The surface that this nanobody covered was a short stretch of exposed strand and the helices beside it, a patch of hydrophobic side chains bordered by charged ones. It belonged to a PqqD family peptide modification chaperone from Desulfovibrionaceae. All structures and outcomes here were computed, and none came from an assay.

The target sequence was: MSWFKKRAPHPVIPRAQALNMVPVRSTEVRAETTAEGVVRLSYPLAVKPWFGRLADRVGLWDGRPMIKRLELDEMGGFVWERIDGERSVRRIAEEFAAHYGLQAREAELGVTAFIKDIGQRGLLGLREPV

The nanobody, numbered sequentially rather than by an antibody scheme, started as: QVQLVESGGGLVQAGGSLRLSCAASGSISSHNEMGWYRQAPGKQRELVATITSGGSTNYADSVKGRFTISRDNAKNTVYLQMNSLKPEDTAVYYCRHIQYGSIISIAYWGQGTQVTVSS

In silico complex, binder last:
């Protein structure tokens, strides 16, 4: 079962509705924290079947998924650690604001933008609250 | 997704030159930074050079005057011209692309390209 972003019939979910959604990490993402405290995410790149089969036949690729890596700044790491399949985006933004001394609107915009960005990259999905 | 493809590494004699390229593709924001880092065996990854989307550059002291970073914004490609290469420049060179958000930023890394400078 893959989790998918929920979308309204229009191209954008309203901000208030997005804040109530619950982000859930993709099961294919590996997370680690470096000695410097940086969160590093590693995930497989889905290779199209025709490319994998061609590369196997000519010996250019061993059939294993390519691993992509990204690193989050401190604030991104804080948010990522709270993506637990239980906290809503709103709750994450509230904790983010409290921890960093941010205004609520500033935290909501930053957290929502981050979750949208990494969700579009397939590192998490959104589900409706229970 | 942002994908980074490095090229241009290889084996070169001391005093020689190499040019590294890193092409970024996918959803690229207009506010970004691209750069080169390197890691020799048993050592920590270190900064080599960075360039912002606006063209501002930064260099490690060890490469100033020998290396030049540049970018082609139309191709989302960063280049590292490496002149007067020394054996201590031997390392895996990694491309890094930072997408700057209003509060949260994400750094993407390439797979690396080997540069070996023989004496």
């Amino acid at each position: 079962m893959s989790w998918f972003k929920k979308r309204a019939p229009h191209p954008v979910i309203p901000r208030a509705q997005a804040l109530n959604m619950v982000p859930v990490r993709s099961t294919e993402v590996r997370a680690e924290t470096t000695a410097e405290g940086v969160v590093r995410l590693s995930y497989p790149l889905a290779v199209k079947p025709w490319f994998g089969r061609l590369a196997d036949r000519v010996g250019l690729w061993d059939g294993r998924p390519m691993i992509k890596r990204l690193e989050l700044d401190e604030m991104g790491g804080f948010v990522w650690e709270r993506i637990d399949g239980e906290r809503s985006v709103r709750r994450i933004a509230e904790e983010f604001a409290a921890h960093y001394g941010l205004q609520a609107r500033e935290a909501e915009l930053g957290v929502t933008a981050f979750i949208k960005d990494i969700g579009q990259r397939g590192l998490l999905g959104l589900r409706e609250p229970v | 997704q942002v994908q980074l493809v490095e090229s241009g590494g290889g084996l070169v004699q001391a005093g020689g030159s190499l040019r590294l390229s890193c092409a970024a593709s996918g959803s690229i924001s207009s506010h970004n930074e691209m750069g080169w880092y390197r890691q020799a065996p048993g050592k920590q990854r270190e900064l080599v050079a960075t360039i912002t989307s606006g063209g501002s550059t930064n260099y490690a002291d060890s490469v100033k005057g020998r290396f030049t970073i540049s970018r082609d914004n139309a191709k989302n490609t960063v280049y590292l011209q490496m002149n007067s290469l020394k054996p201590e420049d031997t390392a895996v060179y990694y491309c890094r692309h930072i997408q700057y958000g209003s509060i949260i930023s994400i750094a993407y890394w390439g797979q690396g390209t080997q540069v070996t400078v023989s004496s």

Its CDR3 loop made most of the contacts. Binder A107 and framework residue W109 paired with the target's strand, while binder I103, I104 and I106 lay against the helices. Each variant was built on the best design so far, which I call the working design, and compared with it.

We begin with Y108R, whose predicted effect on binding was a reduction. The tyrosine had rested against target L70 and R121 and hydrogen-bonded to the latter. With arginine, the binder had no reliable placement, plausibly because a positive charge now faced another.

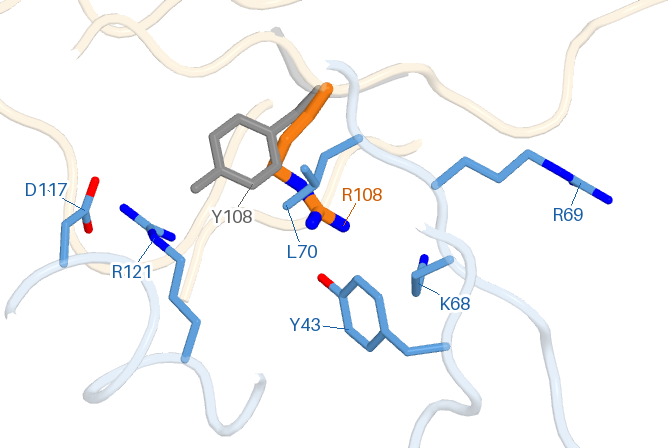
Y108R is overlaid on the earlier pose near target L70 and R121, with the old side chain gray, the new one orange and target residues blue. Here and below, any dashes link polar atoms that lie close in one sampled model; the text counts only contacts that most of the models share.

The next change was I104V, and the computed verdict was strongly destabilizing for binding. The isoleucine had nestled among target M75, G76, F96 and F114. Valine is only one carbon smaller, yet the binding mode became uncertain, suggesting that this pocket needed the extra reach.

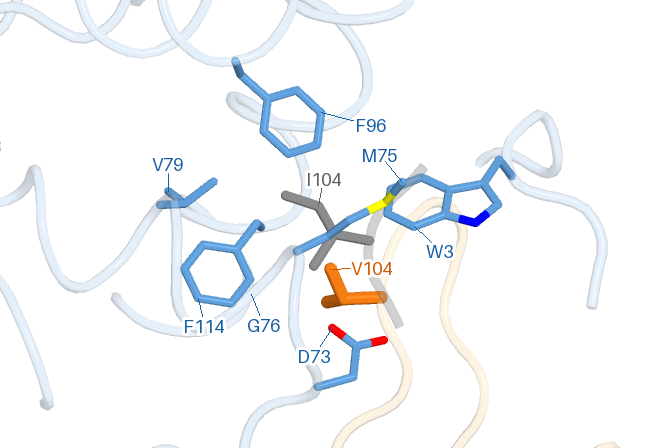
I104V is shown among target M75, G76, F96 and F114.

For Y108I, the prediction was stronger binding. Isoleucine still touched target R121 but gave up the hydrogen bond and the contact with L70, so the contacts did not explain the gain. This became the working design.

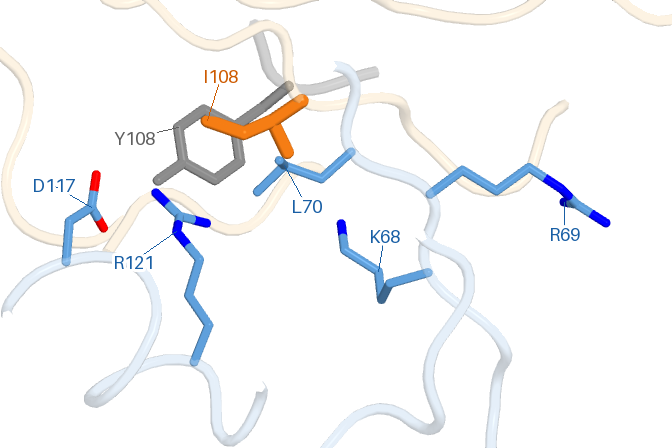
Y108I is shown beside target L70 and R121.

I104W with S105I was worth a look, because it greatly impaired predicted binding. Binder I104 had filled its pocket, and the S105 backbone had hydrogen-bonded to target D73. No convincing arrangement survived. Tryptophan may have been too bulky, although the changes were not tested separately.

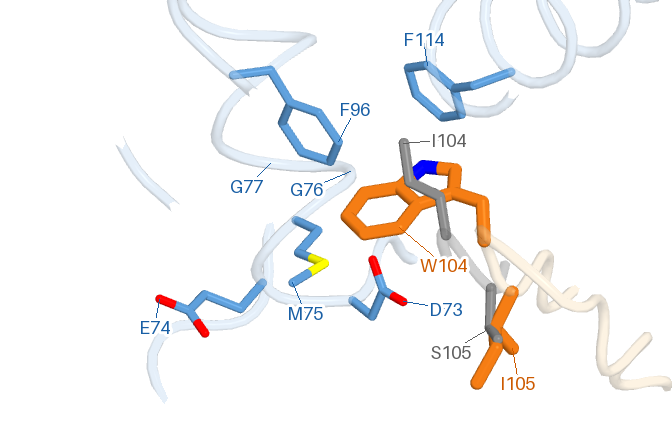
I104W and S105I are overlaid on the earlier pose near target D73, F96 and F114.

In silico, the affinity of the variant with S102Y, I103Y and I108E improved over the working design. Binder S102 had lacked a steady partner, whereas Y102 lay against target H10, P11, E106, L109 and G110. Binder Y103 kept target L102 and E106 and traded F96 for R7 and M75. Both tyrosines hydrogen-bonded to target E106, while binder E108 touched target L70 and formed a salt bridge with R121.

Elsewhere, the binder picked up target W3, K6 and P9 and lost a backbone bond to R69. Broader aromatic surfaces and complementary charge may both have helped, and all three changes were carried forward.

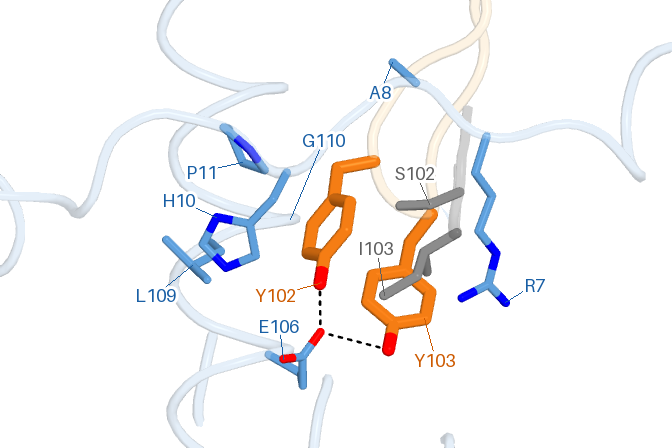
S102Y and I103Y are shown with target R7, H10, P11 and E106.

The effect of E33I with Q99H on modelled binding was a large reduction. Binder E33, in CDR1, had only grazed target K6, while binder Q99 had hydrogen-bonded to target D117 and R121. The variant could not be placed with confidence, perhaps because those polar pairings were disturbed.

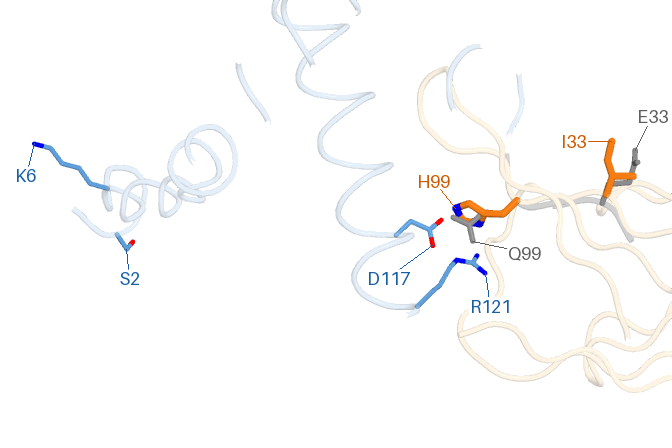
E33I and Q99H are shown near target K6, D117 and R121.

For Y100S with Y103I, the computed verdict was destabilizing for binding. Serine lost the tyrosine's contact with target K6. Isoleucine touched target F96 and G110 but, having no hydroxyl, could not hydrogen-bond to E106. The hold on target W3, A8 and P9 also slipped, which a new contact with W50 and the restored R69 bond apparently did not offset.

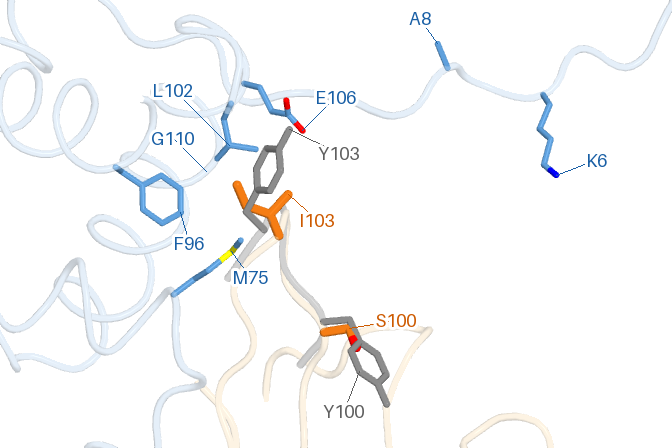
Y100S and Y103I are shown with target K6, F96, E106 and G110.

Y102L was expected to leave binding about unchanged. Leucine kept target L109 and G110 but let go of H10, P11 and E106. Binder Y103 gained target F96, while contacts with target W3, K6 and A8 disappeared. The hydrogen bond from binder Y102 therefore seemed dispensable, though the tyrosine stayed in the working design.

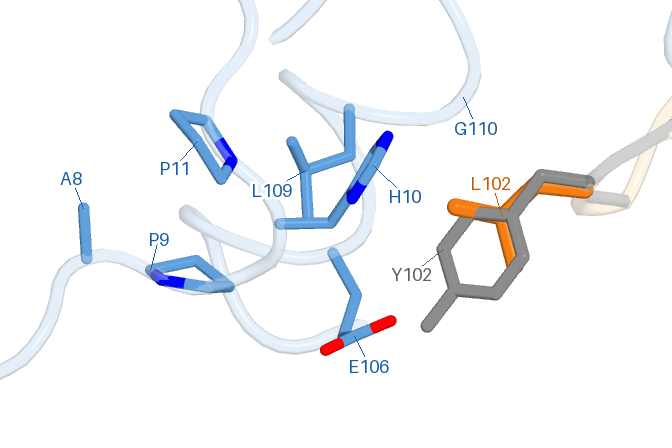
Y102L is shown beside target H10, P11, E106 and L109.

The combination of H31Y, Y100I and Y103G deserved attention, because it sharply impaired predicted binding. Binder H31 had leaned on target A8 and P9, and binder Y100 on target K6. The variant found no dependable pose. Glycine removed the ring that had spanned target R7, M75, L102 and E106, a plausible cause but not an isolated one.

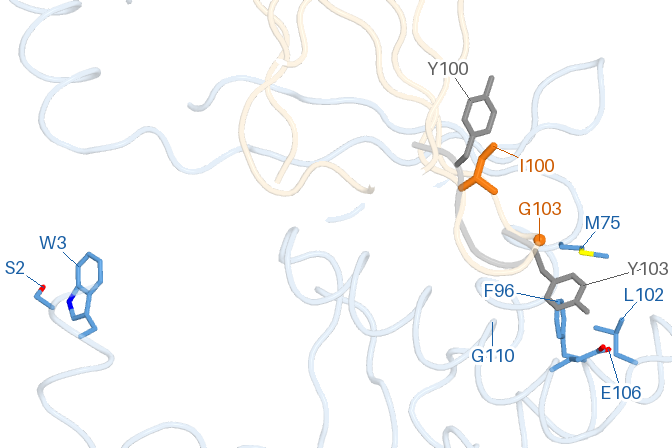
Y100I and Y103G are shown with target W3, M75, L102 and E106.

With Y100W and I104H, computed affinity rose above that of the working design. The larger tryptophan kept target K6 and also reached W3. Histidine left target M75, G76 and F96, retained F114, and added A113 and a hydrogen bond to D117. Binder H31 and Y102 gained hydrogen bonds to target R7, although some packing elsewhere was lost.

A polar ring may have suited this boundary between hydrophobic and acidic surface, but the credit belonged to the pair, and both were kept.

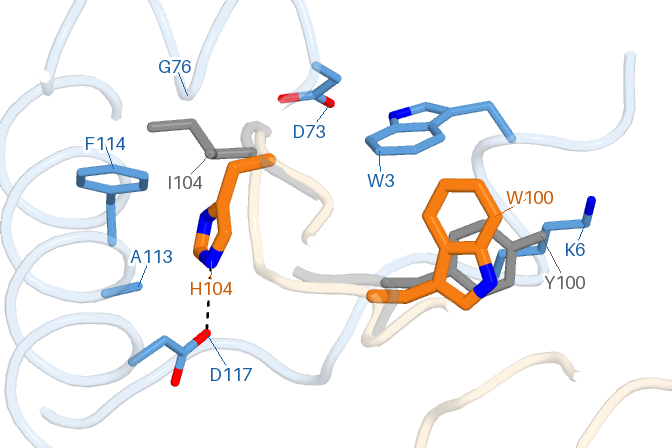
Y100W and I104H are shown with target W3, K6, F114 and D117.

The predicted effect of G101H with E108Y was a large loss of binding. Binder G101 had bonded backbone to backbone with target A8, and binder E108 had paired with target R121. The complex was now poorly defined. Tyrosine removed the complementary charge, and histidine may have crowded the loop.

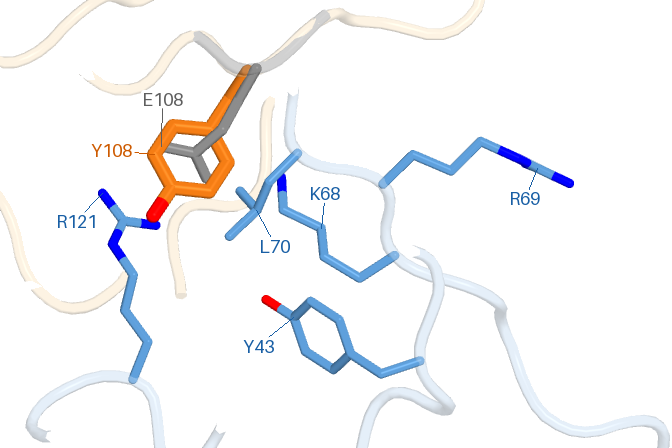
E108Y is overlaid on the earlier pose near target L70 and R121.

Then came G101E, A107G and E108D, computed to be strongly destabilizing for binding. The original residues had supplied backbone bonds to target A8 and E71 and the salt bridge to R121, and their replacements gave no trustworthy pose. Aspartate kept the charge with less reach, while moving the glycine may have altered how the loop bent.

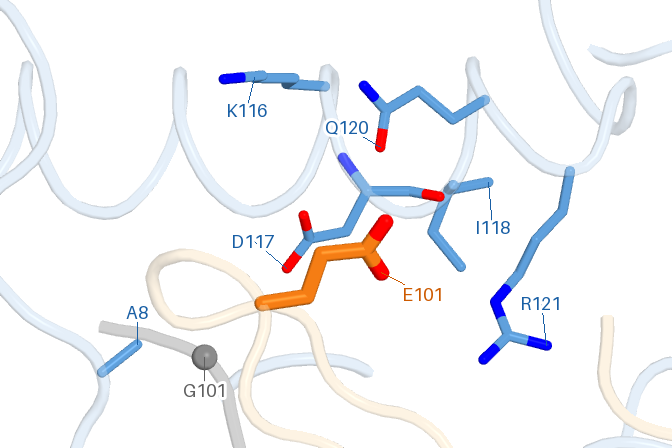
G101E is overlaid on the earlier pose near target A8, D117 and R121.

The expectation for G101N with Y103D was much weaker binding. The glycine had bonded to target A8, and the tyrosine had covered target M75, F96 and L102 while bonding to E106. The variant's position was unresolved. Aspartate would have stripped away that cover and brought like charges together, though losing glycine may also have mattered.

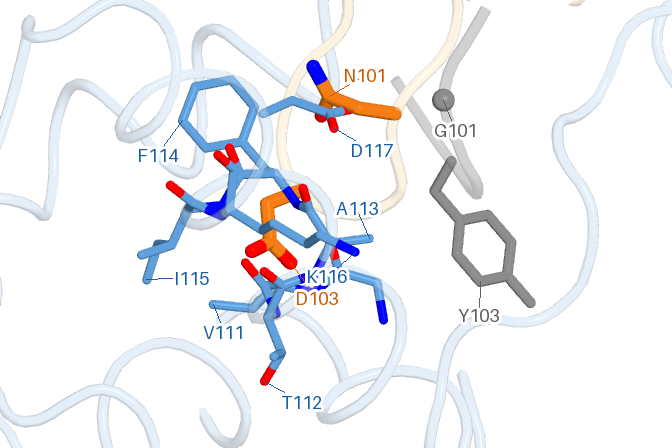
G101N and Y103D are overlaid on the earlier pose near target G110, A113, F114 and D117.

G101I, Y102R and S105G together merited a look, because they severely impaired modelled binding. Isoleucine lost the backbone bond to target A8 and only brushed A113 and D117. Arginine retained just target L109, and glycine kept the backbone bonds to target D73 but lost serine's side-chain bond. Binder H31 also released target R7 and A8, suggesting a loosened grip on the target's N-terminal segment.

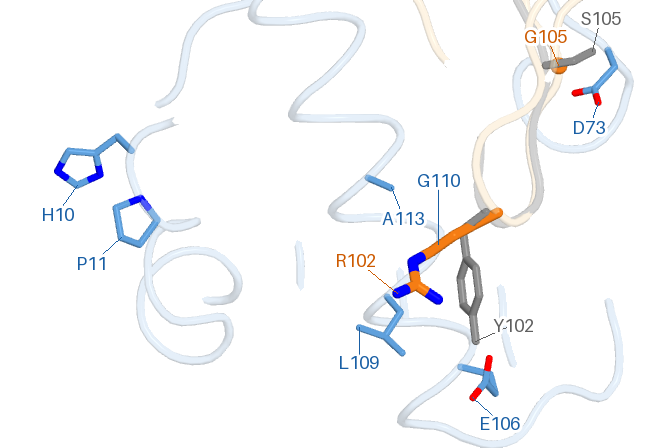
Y102R and S105G are shown with target H10, D73, E106 and L109.

In silico, affinity with Y102W, Y103D and S105A fell far below that of the working design. Both tyrosines had hydrogen-bonded to target E106, and the serine to target D73. No clear binding mode emerged. Aspartate near an acidic partner was again a suspect, and again it had company.

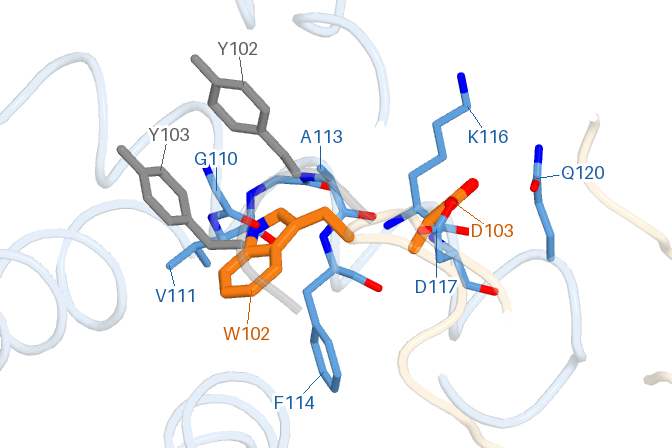
Y102W and Y103D are overlaid on the earlier pose near target G110, A113 and F114.

The effect of H31I with W100I on predicted binding was roughly neutral. Binder I31 touched target A8 and P9 but lacked histidine's hydrogen bonds to the K6 and R7 backbone. Binder I100 lost target W3 and merely skimmed K6 and A8. The salt bridge from binder E33 to target K6 also went, as did backbone bonds to R7 and A8. The contacts did not explain why this cost so little, and the working design stood.

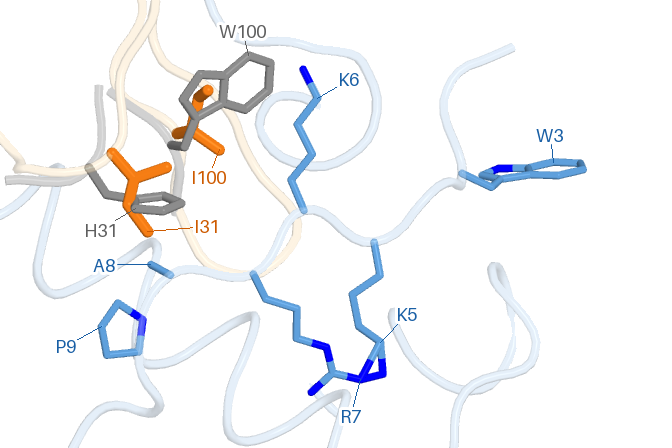
H31I and W100I are shown beside target W3, K6, R7, A8 and P9.

The best design overall thus carried Y100W, S102Y, I103Y, I104H and Y108E. It had a confidently modelled interface and was predicted to bind far better than the start.

Its sequence was: QVQLVESGGGLVQAGGSLRLSCAASGSISSHNEMGWYRQAPGKQRELVATITSGGSTNYADSVKGRFTISRDNAKNTVYLQMNSLKPEDTAVYYCRHIQWGYYHSIAEWGQGTQVTVSS

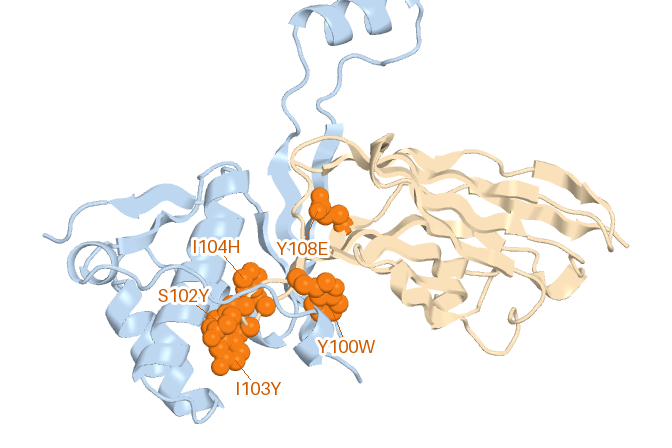
The final complex is shown with the target pale blue, the binder pale orange and the side chains that differ from the start as orange spheres.

So what did this target want from a binder? The predictions favored a CDR3 whose backbone at 105 and 107 paired with target D73 and E71, with hydrophobic I106 between them. They favored tyrosine at binder 103, reaching target E106, and either tyrosine or leucine at 102. Binder 104 suited isoleucine or, alongside W100, histidine directed at target D117. Around target R121, the preferred design offered glutamine at 99 and glutamate at 108, while binder positions 31 and 100 appeared more forgiving.

The predictions argued against valine at binder 104 and arginine at 108, each tested alone. On the evidence of combined changes only, they also argued against tryptophan at 104, giving up the ring at 103, replacing E33 and Q99 together, and putting a side chain on G101.